# Antibody variants against flagellar FliJ

Target, the flagellar FliJ protein from Pseudomonadota: MFDWLRQLLLSAKARRELLEVLEHQAQAAKEQLNESLLLAHTATHPETKVTRLEFAKSKFAELQTIAAEHPRIRLTNEQEVDAAIKLLEEEFAQAGYYAMAEARRRQSVSAHVNLSQEAEKLLAINRERR

Starting antibody Fv: VH: QVQLQESGPGLVKPSETLSLTCTVSGFSNQIRVIHWVRQAPGKGLEWLGVIHSLGFAIYNTPFTSRLTISVDTSKNQFSLKLSSVTAADTAVYYCARDYGSNFSHWGQGTLVTVSS VL: EIVLTQSPDFQSVTPKEKVTITCRASQSIDNGFHWYQQKPDQSPKLLIKHGSTLQSGIPSRFSGSGSGTDFTLTINSLEAEDAATYYCQQNSQTSYTFGQGTKLEIK

Structure prediction before any mutation:
């Protein structure tokens, strides 16, 4: 067998194996995307809704990156997914979920700072009692 | 003007598969999230599962081995299939819209009787 | 799984009186708690969402209160048309559960 033909067949095998790995990776990302879109809609807490939507966007971007280099792996419903994400973003903005999620994050940080200040105040009181 | 309508056979034989369709209308370009809920005669409401229009479904744990929920977006139809039915599966079956994390709109329901 | 237990299972009441139905959850619920009304041979109808928010088109004699594990549906001046079965429902977690129902009859 000619050496160049064997090298060509080995290269073709390696390319096929790479595509199989990327197909499994894309399938996992598609499942995570679809699950996160459902949970972004059905969750009751604004912070959870925003987190789920952002995770879905991250997985969609991952799938778009793979498809840009390997077009055979492209989602058949890419336009529907993009439209669904944009509709959810508009809905969440109109409902104020982004603002509510940000305010809750700031409230958690403020509560942590206040506990630290309370602890220092209590230590000062104990020092004076001595 | 969101509307949901269940359809399917009223009678199913034991051990066979129950098949129902929920036809939806009045949705804009939003993701459609549809729940299936059933009610045995004289009994309470039992949640079966949920699906979105992109095809991902979550099932109530007792039904995971027998229940399939699916969607055909070209027909605006959501489908339910429950395999290996018994008399315990006799119920009115509803589809309901999820909006704001509650069941804002319900179909009329369809009675399915499991009998020889 | 969160179990919802309603009380009472059944109540026969006089028109114009105040009716109180309770729902107790096995675990604390945040804001994913709702009340439904079901009249005979009809689909359930959403009455109150998120514990206390009245759904559009529902009469103001209905109100909801409570938080955590204890929730209450109140009908302040009962009408004959309020004869129905009432269900509480939670979806504050990944599973969805209903209370067993409270059947309300008019004397």
């Amino acid at each position: 067998m000619f050496d160049w033909l064997r090298q060509l067949l080995l290269s073709a095998k390696a390319r096929r194996e790479l595509l199989e790995v990327l197909e499994h990776q894309a399938q996992a990302a598609k499942e995570q995307l679809n699950e996160s879109l459902l949970l972004a809609h059905t969750a009751t807490h604004p912070e959870t809704k925003v987190t789920r939507l952002e995770f879905a966007k991250s997985k969609f971007a991952e799938l778009q990156t793979i498809a840009a280099e390997h077009p055979r792996i492209r989602l058949t419903n890419e336009q529907e997914v993009d439209a669904a994400i944009k509709l959810l973003e508009e809905e969440f903005a109109q409902a104020g979920y982004y603002a509510m999620a940000e305010a809750r994050r700031r409230q958690s940080v403020s509560a942590h700072v206040n506990l630290s200040q309370e602890a220092e105040k209590l230590l000062a009181i104990n020092r004076e009692r001595r | 003007q969101v509307q949901l309508q269940e359809s399917g056979p009223g009678l199913v034989k034991p051990s066979e598969t129950l098949s129902l369709t929920c036809t939806v209308s009045g949705f804009s370009n939003q993701i459609r999230v549809i729940h299936w809920v059933r009610q045995a005669p004289g009994k309470g409401l039992e949640w079966l599962g949920v699906i979105h229009s992109l095809g991902f479904a979550i099932y109530n744990t007792p039904f995971t081995s027998r229940l399939t929920i699916s969607v055909d977006t070209s027909k605006n139809q959501f489908s339910l299939k429950l395999s290996s039915v018994t008399a315990a599966d006799t119920a009115v079956y509803y589809c309901a819209r999820d909006y704001g994390s509650n069941f804002s709109h319900w179909g009329q329901g369809t009675l399915v009787t499991v009998s020889s | 799984e969160i179990v919802l237990t309603q009380s009472p299972d059944f109540q026969s009441v006089t028109p114009k009186e105040k009716v109180t139905i309770t729902c107790r959850a096995s675990q604390s619920i945040d804001n994913g708690f709702h009340w439904y009304q079901q009249k005979p041979d009809q689909s359930p109808k959403l009455l109150i969402k998120h514990g206390s928010t009245l759904q559009s088109g529902i009469p103001s004699r209905f109100s909801g209160s409570g938080s955590g594990t204890d929730f209450t549906l109140t009908i302040n001046s009962l009408e004959a048309e309020d004869a129905a079965t009432y269900y509480c429902q939670q979806n504050s977690q990944t599973s969805y559960t209903f209370g067993q129902g409270t059947k309300l009859e008019i004397k």

Residues are numbered sequentially along each chain. The site spans two helical stretches of the target, N34 to T42 and E80 to Y97, together with the loop A43 to H45. All structures and binding effects described here come from computation, not experiment.

In the starting model, heavy-chain V33, V50, H52, F56 and I58 surround target L38, while heavy-chain I31 and L54 meet target A84 and V81, respectively. Heavy-chain D98 and S101 and light-chain N31 form hydrogen bonds along target H41 to T44. Each variant is made from, and compared with, the incumbent, the best design so far.

1. Heavy-chain N29P replaces a CDR-H1 asparagine that only grazes target L87. The edit is predicted to be deleterious, and the starting design remains the incumbent. The variant cannot be placed reliably on the target. So faint an original contact explains little, although proline may restrict the loop's backbone unfavorably.

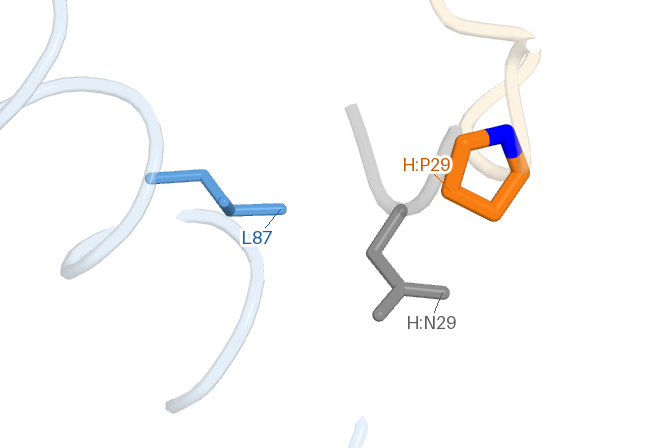
Heavy-chain N29P near target L87, overlaid on the incumbent's pose, with the old side chain gray, the new one orange and target residues blue. Throughout, dashed lines are the polar contacts of just the one model drawn; the description keeps to bonds found in a majority of the models.

2. Heavy-chain I58L is paired with light-chain N31D. The CDR-H2 isoleucine rests against target L38, and the CDR-L1 asparagine hydrogen-bonds to both the backbone and side chain of target T44. Predicted binding is greatly reduced, and neither edit is kept. No dependable pose emerges. Aspartate lacks the amide's hydrogen-bond donor and leucine branches differently from isoleucine, so either contact could suffer.

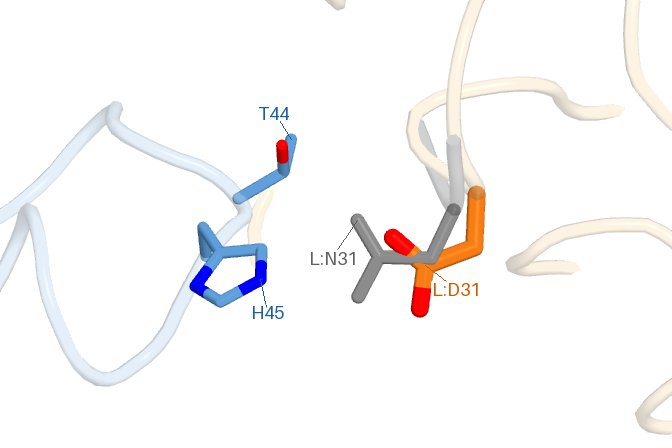
Light-chain N31D beside target T44 and H45, overlaid on the incumbent's pose.

3. Light-chain D30G removes a CDR-L1 side chain in marginal contact with target H45. Predicted binding is reduced, so the aspartate stays. The new contacts are uncertain, but glycine may forfeit a polar interaction or loosen the loop that presents neighboring light-chain N31.

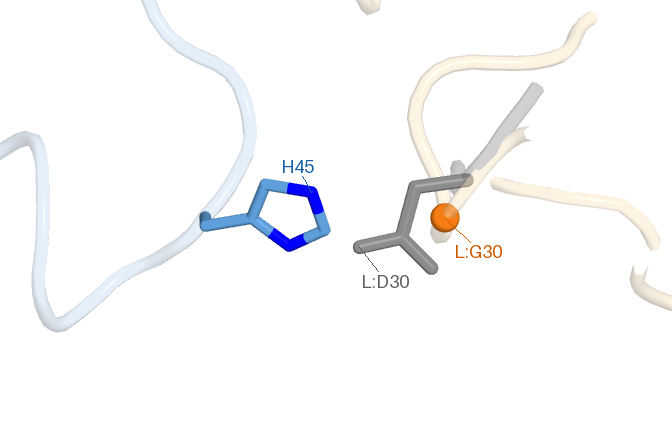
Light-chain D30G beside target H45.

4. Heavy-chain D98G alters a CDR-H3 residue that lies against target H41 and hydrogen-bonds to it through its own backbone. The edit is predicted to be strongly deleterious and is dropped. The model settles on no clear binding mode. Glycine could still make a backbone hydrogen bond, which suggests that the aspartate side chain contributes packing or supports the loop's shape.

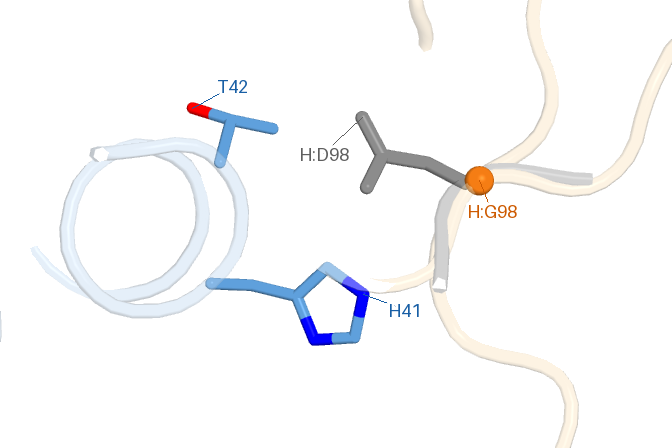
Heavy-chain D98G with target H41 and T42, overlaid on the incumbent's pose.

5. Heavy-chain G100R puts a long, positively charged side chain at a CDR-H3 position with no consistent target contact. Predicted binding is improved, and this variant becomes the incumbent. The arginine reaches target A95, probably helping by extending the interface along that helix. Nearby target E91 may also suit its charge.

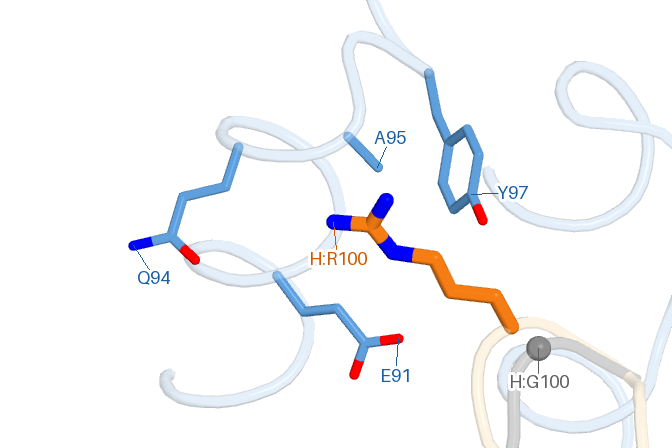
Heavy-chain G100R with target E91, Q94, A95 and Y97.

6. Heavy-chain N29G is combined with light-chain N91Y. The first asparagine brushes target L87, while the second, in CDR-L3, lightly touches target T42 and T44. The pair is predicted to be strongly deleterious and is discarded. The resulting pose is unreliable. Tyrosine may crowd the target loop and glycine may make CDR-H1 too flexible, but their effects cannot be separated.

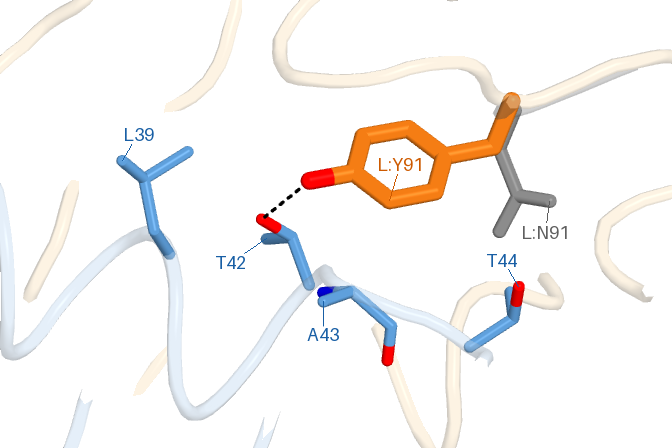
Light-chain N91Y with target L39, T42, A43 and T44.

7. Heavy-chain V33I accompanies light-chain N31S. The CDR-H1 valine sits against target L38 and H41, and the asparagine supplies hydrogen bonds to target T44. Predicted binding is sharply reduced, leaving the incumbent in place. Without a trustworthy pose, the cause remains open: isoleucine may overfill a snug space, or serine may be too short to preserve the hydrogen bonds.

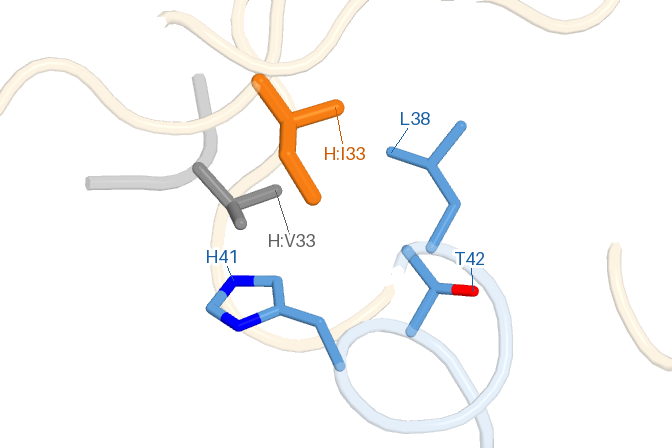
Heavy-chain V33I with target L38, H41 and T42.

8. Light-chain G32L adds a branched side chain where a CDR-L1 glycine just meets target T44. This is predicted to be highly deleterious, and glycine is retained. The variant's placement is unresolved. There may be no room for leucine beside the target loop, or CDR-L1 may need a backbone conformation that favors glycine.

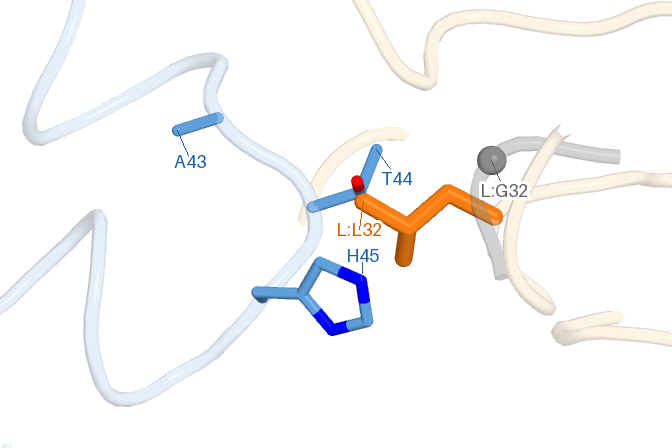
Light-chain G32L with target A43, T44 and H45, overlaid on the incumbent's pose.

9. Heavy-chain L54H and F56P both alter CDR-H2, where the leucine contacts target E80 and V81 and the phenylalanine lies against target N34. Predicted binding is much reduced, and both edits are rejected. No new contacts can be assigned with confidence. Histidine brings polarity to a partly hydrophobic contact, while proline removes an aromatic surface and constrains the backbone; either could account for the loss.

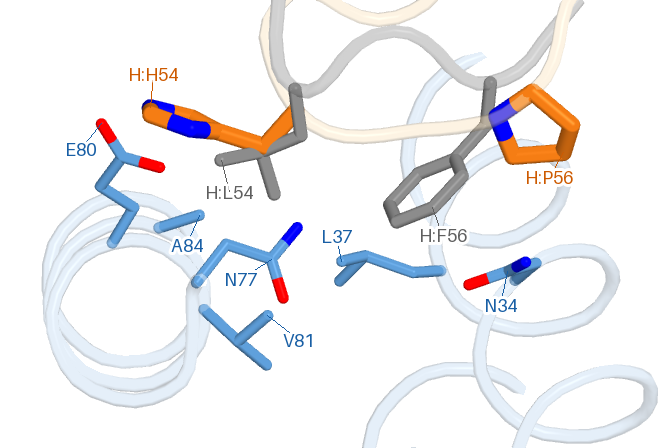
Heavy-chain L54H and F56P with target N34, L37, N77, E80, V81 and A84, overlaid on the incumbent's pose.

10. Heavy-chain F56Y adds a hydroxyl to the ring that contacts target N34. The edit is predicted to be beneficial and joins heavy-chain G100R in the incumbent. Tyrosine lies against target N34, E35 and L38. It probably suits this mixed surface because the ring preserves nonpolar packing while the hydroxyl offers a partner to polar neighbors.

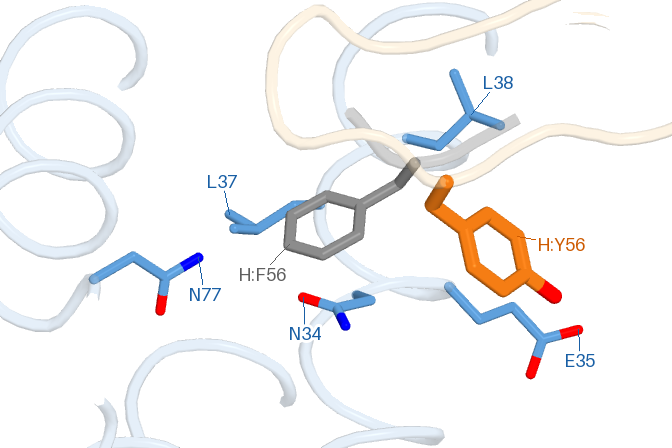
Heavy-chain F56Y with target N34, E35, L37, L38 and N77.

11. Heavy-chain V33H and I51W introduce rings in place of the valine that meets target L38 and H41 and a CDR-H2 isoleucine that scarcely reaches L38. Together they are predicted to be strongly deleterious, and the incumbent stands. The model offers no convincing pose. Crowding at heavy-chain position 33 would also fit variant 7, although tryptophan could independently distort CDR-H2.

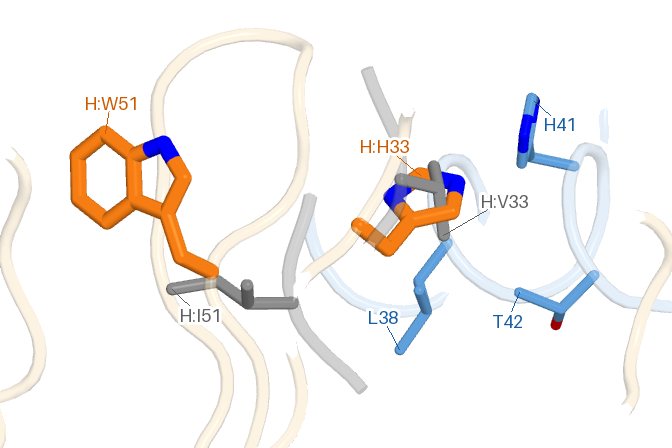
Heavy-chain V33H and I51W with target L38, H41 and T42.

12. Heavy-chain I31V shortens a CDR-H1 side chain resting on target A84, and light-chain Q55E adds a charge at a CDR-L2 position with no persistent target contact. Predicted binding is improved, and both edits pass into the incumbent. Neither new residue consistently touches the target, but heavy-chain R32 now lies against target A84 and L87. The smaller valine may let its neighbor settle onto the helix, though neither edit can be credited alone.

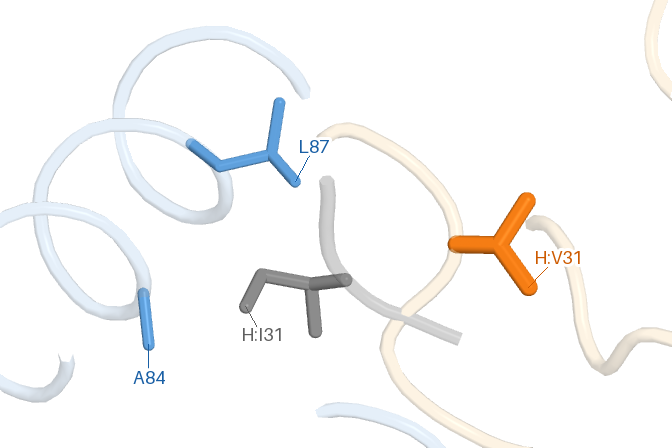
Heavy-chain I31V with target A84 and L87.

13. Light-chain N91T replaces the CDR-L3 asparagine, which in the incumbent only skims target T44. Predicted binding is greatly reduced, and the edit is not retained. Threonine makes faint contact with target T42 and T44, and heavy-chain R32 gains a contact with target H41. These contacts do not explain the loss. Considered alongside variant 6, the result may reflect a structural role for the asparagine.

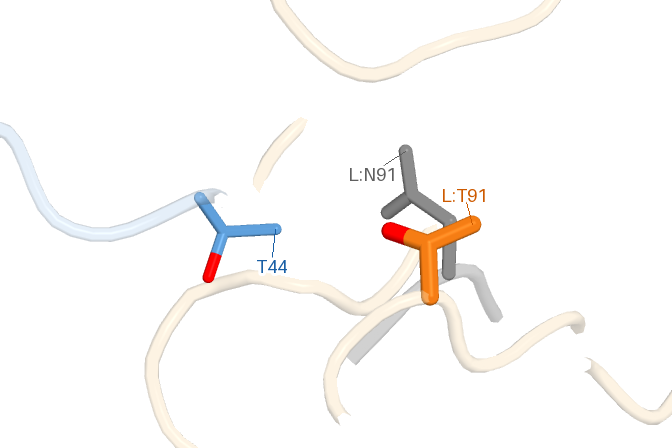
Light-chain N91T beside target T44.

14. Heavy-chain N29T and H52W replace the asparagine that grazes target L87 and the CDR-H2 histidine that contacts target L37 and L38. The combination is predicted to be deleterious and is set aside. Threonine has no stable target contact, whereas tryptophan hydrogen-bonds to target N34 and touches N34, L37, L38, H41 and A84. Elsewhere, heavy-chain R32 loses target L87 and heavy-chain R100 loses target A95. The larger ring may gain local contacts by shifting the antibody at the expense of others, but the threonine could also contribute.

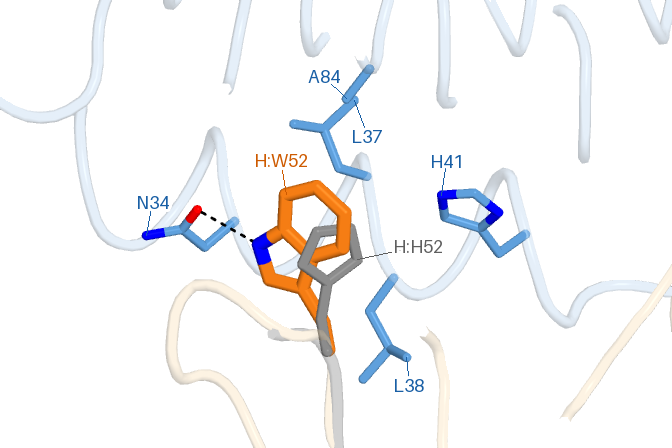
Heavy-chain H52W with target N34, L37, L38, H41 and A84, with the incumbent overlaid on the variant's pose.

The best design overall is variant 12, carrying heavy-chain I31V, F56Y and G100R and light-chain Q55E. Its predicted binding is greatly improved over the start, and its interface is modelled with confidence.

Final antibody Fv: VH: QVQLQESGPGLVKPSETLSLTCTVSGFSNQVRVIHWVRQAPGKGLEWLGVIHSLGYAIYNTPFTSRLTISVDTSKNQFSLKLSSVTAADTAVYYCARDYRSNFSHWGQGTLVTVSS VL: EIVLTQSPDFQSVTPKEKVTITCRASQSIDNGFHWYQQKPDQSPKLLIKHGSTLESGIPSRFSGSGSGTDFTLTINSLEAEDAATYYCQQNSQTSYTFGQGTKLEIK

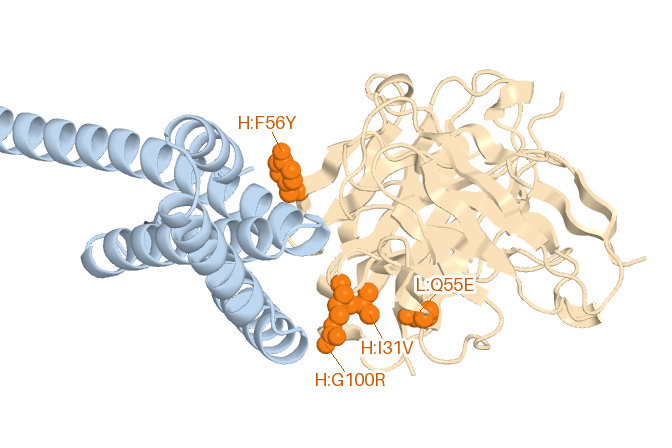
The final complex, with the target pale blue, the antibody pale orange and side chains that differ from the start as orange spheres.

The predictions favor a closely fitted, largely nonpolar patch around target L38, formed by heavy-chain V33, V50, H52, Y56 and I58, with heavy-chain L54 covering target E80 and V81. Tyrosine is preferred at heavy-chain position 56, where it hydrogen-bonds to target E35 in the final model. Long side chains extend the interface: heavy-chain R32 reaches target A84 and L87, and heavy-chain R100 reaches target E91 and A95.

Around the target loop, the predictions favor compact polar residues. Heavy-chain D98 rests on target T42, and heavy-chain S101 hydrogen-bonds to target K49 and the backbone of H41 and A43. Light-chain D30 and N31 hydrogen-bond to target H45 and T44, respectively.

Single edits argue against glycine at heavy-chain 98 or light-chain 30, proline at heavy-chain 29, bulk at light-chain 32 and threonine at light-chain 91, even where the original contact is faint. Enlarging heavy-chain V33 or H52 and replacing light-chain N31 also appear disfavored, although that evidence comes only from paired edits.